Mutations in a minibinder against a PARP catalytic domain-containing protein

The target was a PARP catalytic domain-containing protein from Pentapetalae.

Target sequence: MDPSKSKPSWKIKRVLKVKNSIEILKRFEDYREKVIKKANQQHERHPRSTIDGNELLLFYGTTMACCRKPKPVPELCKDPSCRACRIIHSRFDMEFTRKNGVRLSTSSEEVCDNMVSFKLKKLKRAVIVCRVIAGSIGNTIDGAREDFDSIGRIGPHSNLEYLVVPNPSAILPCFLIVFN

Starting binder sequence: MESEIEKLLVFFISKSLDGSMTPEEVYNRELIKILRKAFDDEEELIKQLKKLQKYFKKAKGIDELF

Here is the predicted structure of the unmutated complex.
């Protein structure tokens, strides 16, 4: 991949904080406790799973339509064409209904490249910044075996490139980043 | 005009997105701890993000400190 300096053409336009209800926060914390309990029973493969559920900060690339309105307050819309707002409102449930999980990336390079391939000129590029309870991470070859809480792509330098999260309770959206 | 909290968030989000603050690094984990504890307390969030930014810049050779 080219140097990270190619990213300056992706100027951050806005950072929106996502408000999560007490119910959603409880769902997230309950899931963390499940992961911690499971990890303690299994003679832990990942030390952080027993501490905080192996929480990571990951990114989901998407598109946003409603940022064209000159609204002074950061507010999520209900426009079905605004995929970012729709995903956040449902807390990724719509993505889990149609797929075997949600893929979240560790950096913008893969996320931004995927968005460009869609070529939707009327929409803004957006990134949802998520707190994710990864738990025990399996590799992409083993699939979603029941011993693992998520499936990861590990790069050649032992770096996590992306994570596939099968349970929507493991994902807490925190920020929505809008790019030009 | 960007608020102080927005500037701090842009800093850390940019460093995470450009790969200079990966999940394997302690600064990424410290950011998560701050978010977990202070997300809804803007004054405390600003305070903690400023402290983390100072340590991160020193560790990465962005010498604005002391």
């Amino acid at each position: 991949m080219d140097p990270s300096k190619s990213k300056p053409s992706w100027k951050i336009k806005r950072v929106l904080k996502v408000k999560n209800s007490i119910e959603i926060l409880k769902r997230f914390e309950d899931y963390r406790e499940k992961v911690i309990k499971k990890a303690n029973q299994q003679h832990e493969r990942h030390p952080r799973s027993t501490i905080d559920g192996n929480e990571l900060l990951l990114f989901y690339g998407t598109t946003m339509a409603c940022c064209r309105k000159p609204k002074p307050v950061p507010e999520l819309c209900k426009d079905p064409s605004c995929r970012a707002c729709r995903i956040i409102h449902s807390r990724f449930d719509m993505e889990f209904t149609r797929k075997n999980g949600v893929r979240l990336s560790t950096s913008s390079e893969e996320v931004c490249d995927n968005m460009v391939s869609f070529k939707l000129k009327k929409l803004k590029r957006a990134v949802i910044v998520c707190r994710v309870i990864a738990g025990s991470i399996g590799n992409t070859i083993d699939g979603a075996r029941e011993d693992f809480d998520s499936i990861g792509r590990i790069g050649p330098h032992s770096n996590l490139e992306y994570l596939v999260v099968p349970n929507p309770s493991a994902i807490l959206p925190c920020f929505l980043i809008v790019f030009n | 005009m960007e608020s102080e909290i927005e500037k701090l968030l842009v800093f850390f989000i940019s460093k995470s997105l450009d790969g200079s603050m990966t999940p394997e690094e302690v600064y990424n984990r410290e950011l998560i701890k701050i978010l977990r504890k202070a997300f809804d307390d803007e004054e405390e969030l600003i305070k903690q993000l400023k402290k983390l930014q100072k340590y991160f810049k020193k560790a990465k050779g962005i010498d604005e400190l002391f």

All structures and outcomes here were predicted by computation, and none was measured.

The first trial gave the binder isoleucine in place of Val10, arginine in place of Ser16 and aspartate in place of Asn28, and came out ahead in the prediction. In the first helix, Ile10 kept valine's contact with target Ile12 and also reached Val15. Arg16 still lay against target Phe59, and its long side chain added hydrogen bonds to the backbone of Leu57 and Thr106. Position 28, in the second helix, only grazed target Leu57 either way. The added contacts plausibly helped, though no mutation was tested alone. This design became the incumbent.

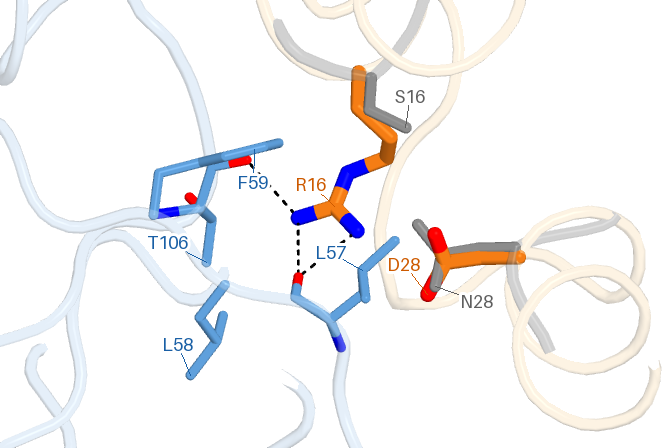
Arginine in place of Ser16 and aspartate in place of Asn28 near target Leu57, Phe59 and Thr106, with old side chains gray, new ones orange and target residues blue. Throughout, dashed lines are the polar contacts of just the one model drawn; the description keeps to bonds found in a majority of the models.

With leucine in place of Ile32, glutamine in place of Phe39 and aspartate in place of Glu42, predicted affinity fell. Leu32 kept the same partners, but binder Leu31 and Leu35 lost target Leu57. In the loop after the second helix, Gln39 hydrogen-bonded to the backbone of target Cys174 but gave up the ring's packing on Lys17 and Phe175. Asp42, in the third helix, formed a salt bridge with target Lys17. The polar gains apparently did not repay the lost packing.

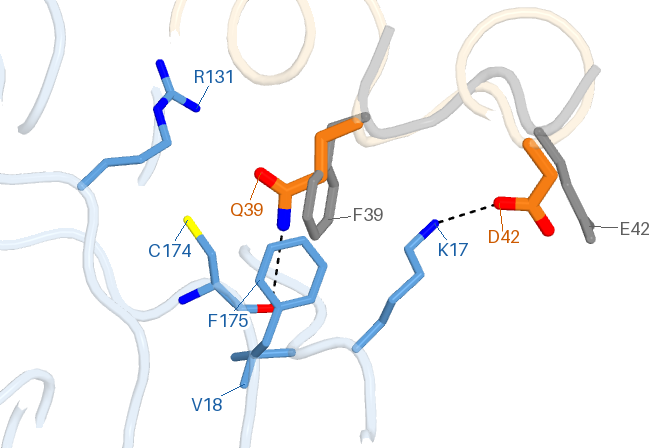
Glutamine in place of Phe39 and aspartate in place of Glu42 near target Lys17, Cys174 and Phe175.

Glycine in place of Glu6, with glutamine in place of Glu24, was computed to be strongly unfavorable. Glu6, in the first helix, had rested on target Val15 and hydrogen-bonded to its backbone, whereas glycine hardly reached it. Loop position 24 was peripheral before and after. The binder shifted, and its Leu17 lost a backbone hydrogen bond with target Ser108. Removing the glutamate probably released an anchor, and glycine also tends to weaken helices.

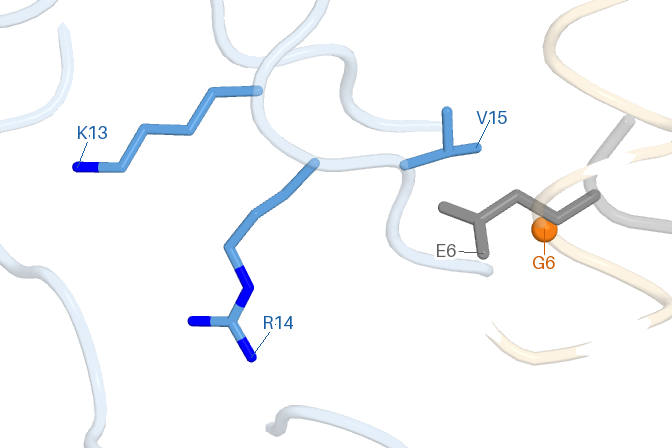
Glycine in place of Glu6 near target Lys13, Arg14 and Val15.

Predicted affinity was much lower with asparagine in place of Arg16 and phenylalanine in place of Leu17. The short Asn16 lost the bonds to the target's backbone. Leu17 had fitted against target Phe59, Ser108 and Phe179 while hydrogen-bonding to Ser108, but Phe17 met only Leu57 in a shifted pose. Together, the mutations appeared to unseat this end of the first helix.

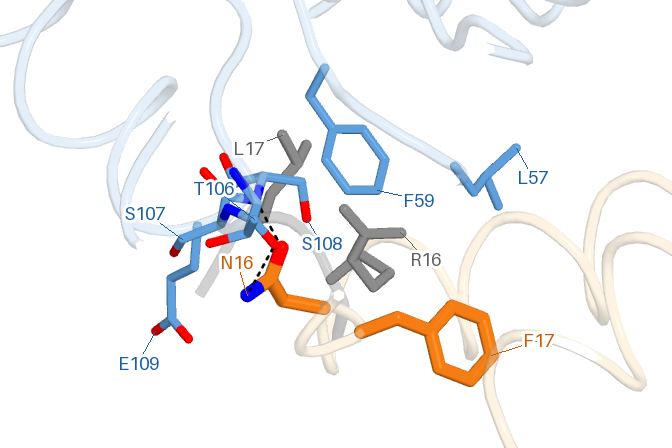
Asparagine in place of Arg16 and phenylalanine in place of Leu17 near target Leu57, Phe59 and Ser108, with the old binder laid onto the new pose.

Tryptophan in place of both Ile13 and Arg29 came out far behind in the prediction. Ile13, in the first helix, had touched target Ile177, and Arg29, in the second, had lain against target Arg48 despite their like charges. The variant had no reliable pose, so crowding by either large ring remained a conjecture.

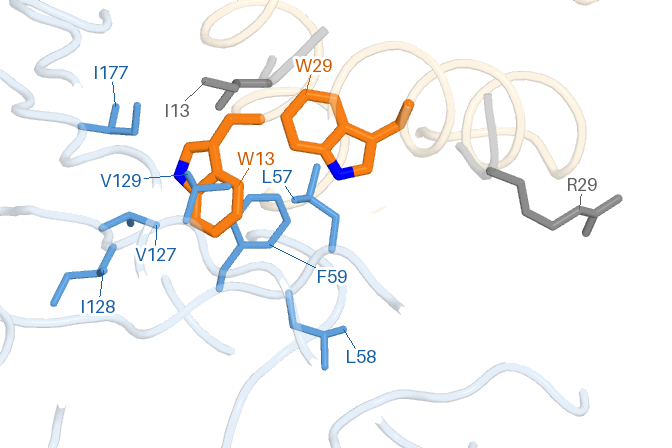
Tryptophan in place of Ile13 and Arg29, with target Leu57, Phe59, Val129 and Ile177 drawn and the variant laid onto the earlier pose.

The next trial, with phenylalanine in place of Glu24, asparagine in place of Leu35 and valine in place of Phe39, was predicted to diminish binding greatly. The binder could not be placed with confidence. Its Leu35 and Phe39 had both covered target Phe175, with Leu35 also on Leu57, so a polar and a smaller side chain may have left this hydrophobic patch poorly covered.

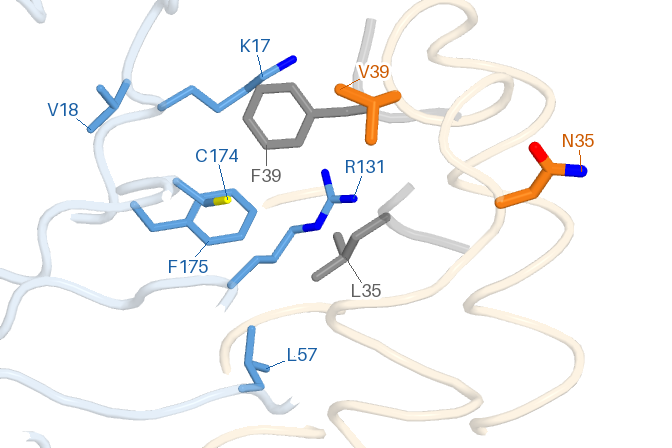
Asparagine in place of Leu35 and valine in place of Phe39 near target Leu57, Cys174 and Phe175, with the variant laid onto the earlier pose.

With phenylalanine in place of Ile13 and isoleucine in place of Leu35, predicted affinity rose. Where Ile13 had met only target Ile177, the ring also spread across Val15, Val129 and Phe175, all nonpolar strand residues. Ile35 retained target Leu57 and Phe175. Binder Glu6 gained packing and a salt bridge with target Arg14, while Ile10 lost Val15. Fuller coverage by Phe13 was the likeliest explanation, though it was not isolated. This design became the incumbent.

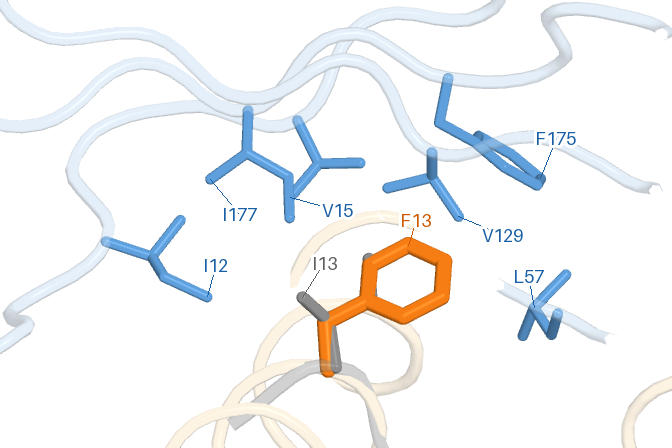
Phenylalanine in place of Ile13 near target Val15, Val129, Phe175 and Ile177.

Threonine in place of Leu17, with asparagine in place of Phe39, was computed to be unfavorable. Thr17 stayed on target Phe59 and Ser108 but lost Phe179 and the backbone-to-backbone bond with Ser108. Asn39 gave up target Cys174 and Phe175 and only brushed Lys17. The pose moved, and although binder Asp40 paired with target Lys17, the smaller polar residues seemed poor substitutes for hydrophobic ones.

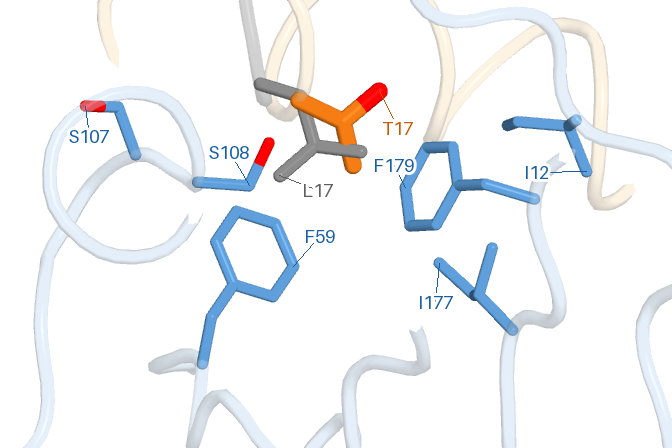
Threonine in place of Leu17 near target Phe59, Ser108 and Phe179.

Predicted affinity fell sharply with tyrosine in place of Ile10, tryptophan in place of Ile32 and glutamate in place of Arg36. No dependable pose emerged to explain it. Ile10 had met target Ile12, and Ile32 had lain along the target strand from Glu55 to Leu57, sites where large rings may not fit. The charge reversal in the second helix also removed Arg36's salt bridge with target Glu29.

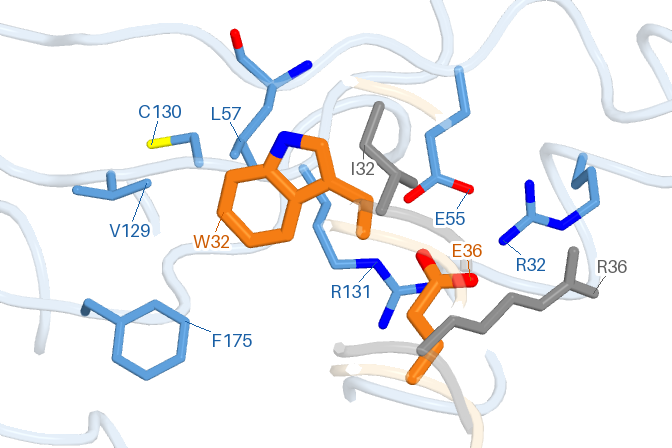
Tryptophan in place of Ile32 and glutamate in place of Arg36 near target Glu55, Leu57 and Arg131, with the variant laid onto the earlier pose.

A variant with tyrosine in place of Ile35, glutamate in place of Arg36 and valine in place of Phe39 came out far behind in the prediction. Arg36 had sat near target Arg32 and Arg131, both of like charge, and Glu36 traded its Glu29 salt bridge for one with Arg131. Tyr35 exchanged target Leu57 for Cys174, Val39 scarcely reached the target, and binder Ile32 lost target Leu56. The lost packing may have outweighed any benefit from the new charge pair.

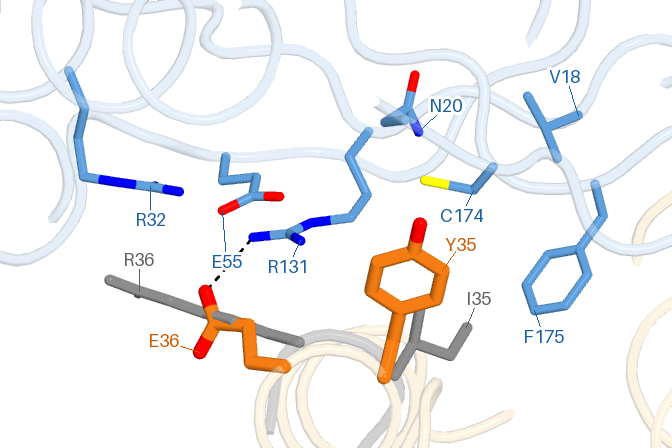
Tyrosine in place of Ile35 and glutamate in place of Arg36 near target Arg131, Cys174 and Phe175.

Tyrosine in place of Arg16, tryptophan in place of Leu17 and valine in place of Leu31 were together predicted to diminish binding considerably. Trp17 extended its reach to target Trp10, Val111 and Val127 but lost the backbone-to-backbone bond with Ser108. Tyr16 kept target Phe59 without arginine's hydrogen bonds, the shorter Val31 withdrew from target Leu57, and binder Pro23 left target Thr106. Wider contact at position 17 evidently did not offset the other changes.

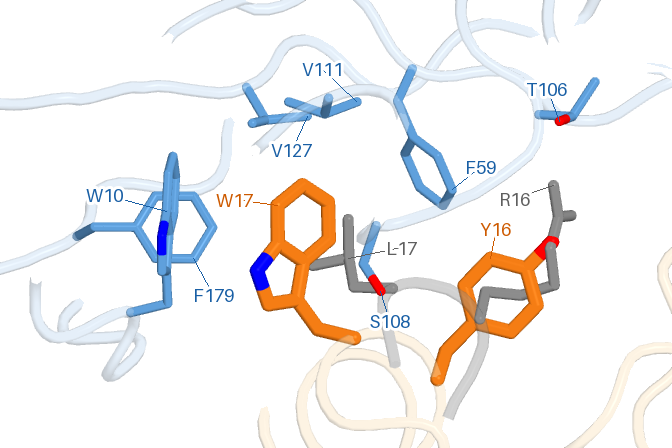
Tyrosine in place of Arg16 and tryptophan in place of Leu17 near target Trp10, Phe59, Ser108 and Phe179.

Predicted affinity was lower with tyrosine in place of Ile35 and histidine in place of Arg36. Tyr35 kept target Leu57 and Phe175 this time. His36 hydrogen-bonded to target Arg131 but lost the Glu29 salt bridge and the packing on Arg32 and Arg131. Those losses offered a possible reason, although tyrosine's bulk could also have contributed.

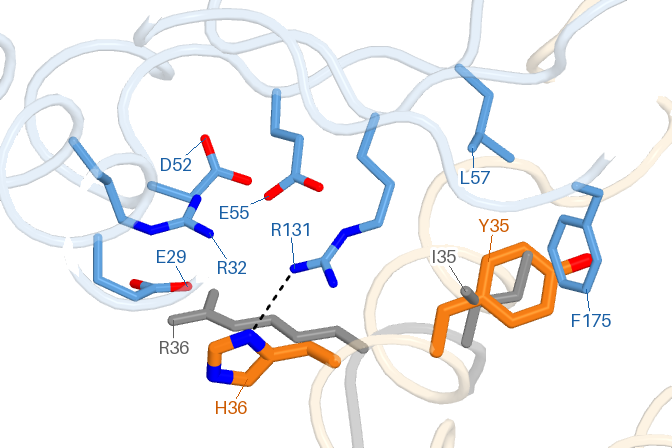
Tyrosine in place of Ile35 and histidine in place of Arg36 near target Glu29, Leu57, Arg131 and Phe175.

Serine in place of Glu6, with isoleucine in place of Phe13, was computed to be highly unfavorable. The short Ser6 lost the salt bridge to target Arg14 and the backbone bond to Val15. Ile13 touched target Phe59 and Val129 but not Val15, Phe175 or Ile177. Both changes thinned the first helix's contact with the target strands, and their effects could not be separated.

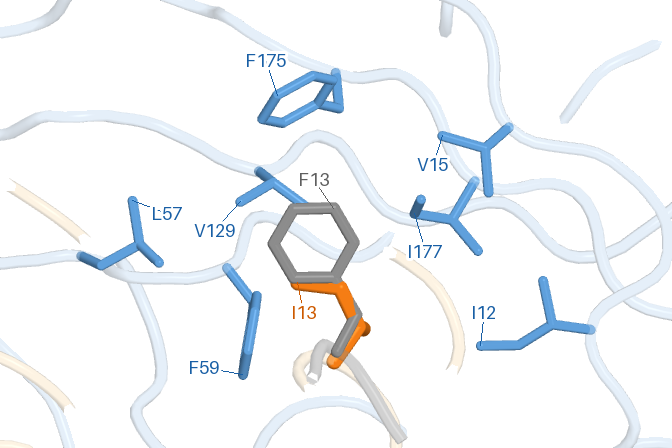
Isoleucine in place of Phe13 near target Val15, Phe59, Val129, Phe175 and Ile177.

With glutamine in place of Glu2, lysine in place of Glu6 and proline in place of Ile32, predicted affinity fell steeply. Position 2 had been marginal. Lys6 made no lasting contact, as might be expected of a positive charge near target Arg14. Pro32 retained only target Leu57 and may have distorted the second helix, while binder Arg16 lost its bond to that residue's backbone.

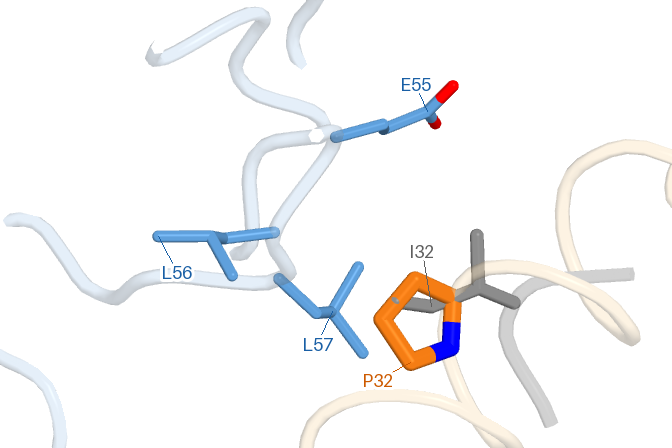
Proline in place of Ile32 near target Glu55, Leu56 and Leu57.

Arginine in place of Leu9, asparagine in place of Asp28 and tyrosine in place of Arg29 left the design far behind in the prediction, with no trustworthy pose. Leu9, in the first helix, had rested on target Val15 and Phe175, where burying a charge would probably be costly. Tyr29 removed a like charge near target Arg48, but its own effect could not be judged.

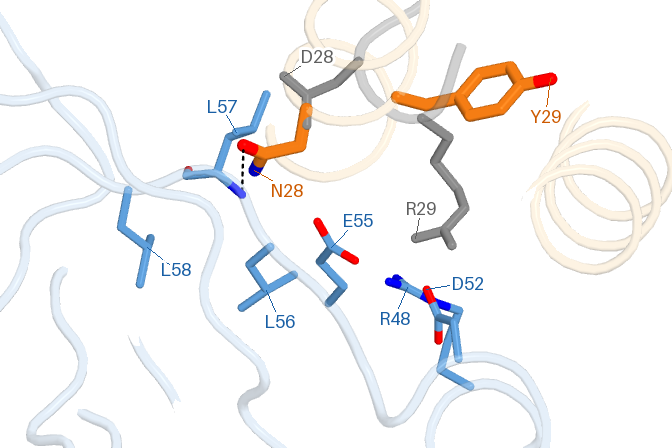
Asparagine in place of Asp28 and tyrosine in place of Arg29 near target Arg48, Asp52 and Leu57.

Tyrosine in place of Arg16, with glutamate in place of Arg36, was predicted to diminish binding. Tyr16 lay on target Leu57 and Phe59 without arginine's hydrogen bonds, and binder Leu17 lost its backbone-to-backbone bond with target Ser108. Glu36 paired with target Arg131 but sat near Glu29 and Glu55, so the reversal seemed to exchange one repulsion for another.

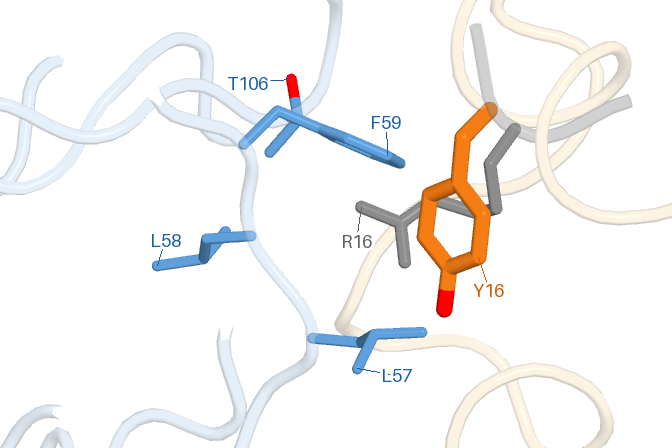
Tyrosine in place of Arg16 near target Leu57, Phe59 and Thr106.

Predicted affinity was much lower with asparagine in place of Arg16 and tyrosine in place of Arg36. Asn16 kept target Phe59 and hydrogen-bonded to Ser108 instead of the Leu57 and Thr106 backbone, while binder Leu17 lost Phe59 and its backbone-to-backbone bond with Ser108. Tyr36 preserved packing on target Arg32 and Arg131 but not the Glu29 salt bridge. Neither substitute reproduced arginine's polar contacts, which may explain the decline.

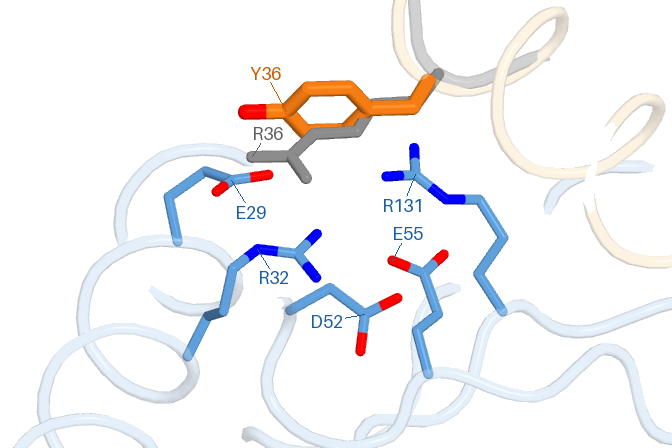
Tyrosine in place of Arg36 near target Glu29, Arg32 and Arg131.

The best design overall came from the seventh trial and carried Ile10, Phe13, Arg16, Asp28 and Ile35. Its predicted affinity was far higher than that of the start, and its interface was modelled with confidence.

Final binder sequence: MESEIEKLLIFFFSKRLDGSMTPEEVYDRELIKIIRKAFDDEEELIKQLKKLQKYFKKAKGIDELF

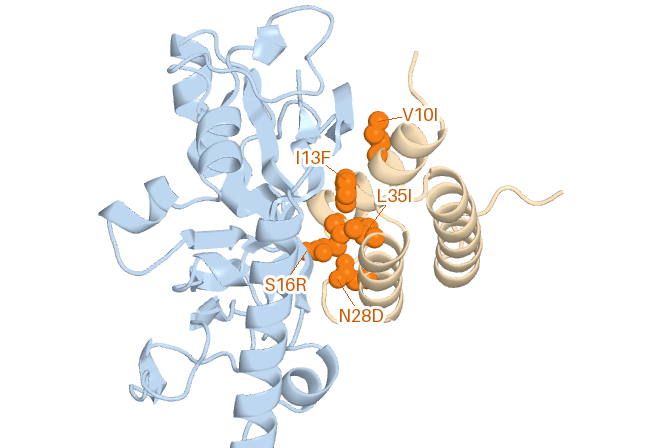
The whole final complex, with the target pale blue, the binder pale orange and side chains that differ from the start as orange spheres.

The predictions favored hydrophobic coverage of the target's strands. In the binder's first helix, this meant Leu9 and Phe13 over target Val15 and Phe175, Ile10 on Ile12, and Leu17 against Phe59 and Phe179 with its backbone bonded to Ser108. Further along, it meant aliphatic side chains at binder positions 31, 32 and 35 on target Leu57, and the Phe39 ring on Lys17, Cys174 and Phe175. Long charged side chains were favored around this core: Glu6 for target Arg14 and the Val15 backbone, Arg16 for the Leu57 and Thr106 backbone, and Arg36 for Glu29, despite the arginines nearby.

Because mutations were always combined, the cautions for single positions are inferences. The predictions argued against shortening binder residues 6 or 16, reversing the charge at 6 or 36, placing polar residues at 9, 17, 35 or 39, and putting proline at 32. Added bulk appeared useful as phenylalanine at 13, but every variant with tryptophan there, or an aromatic ring at 10, 17, 32 or 35, came out behind.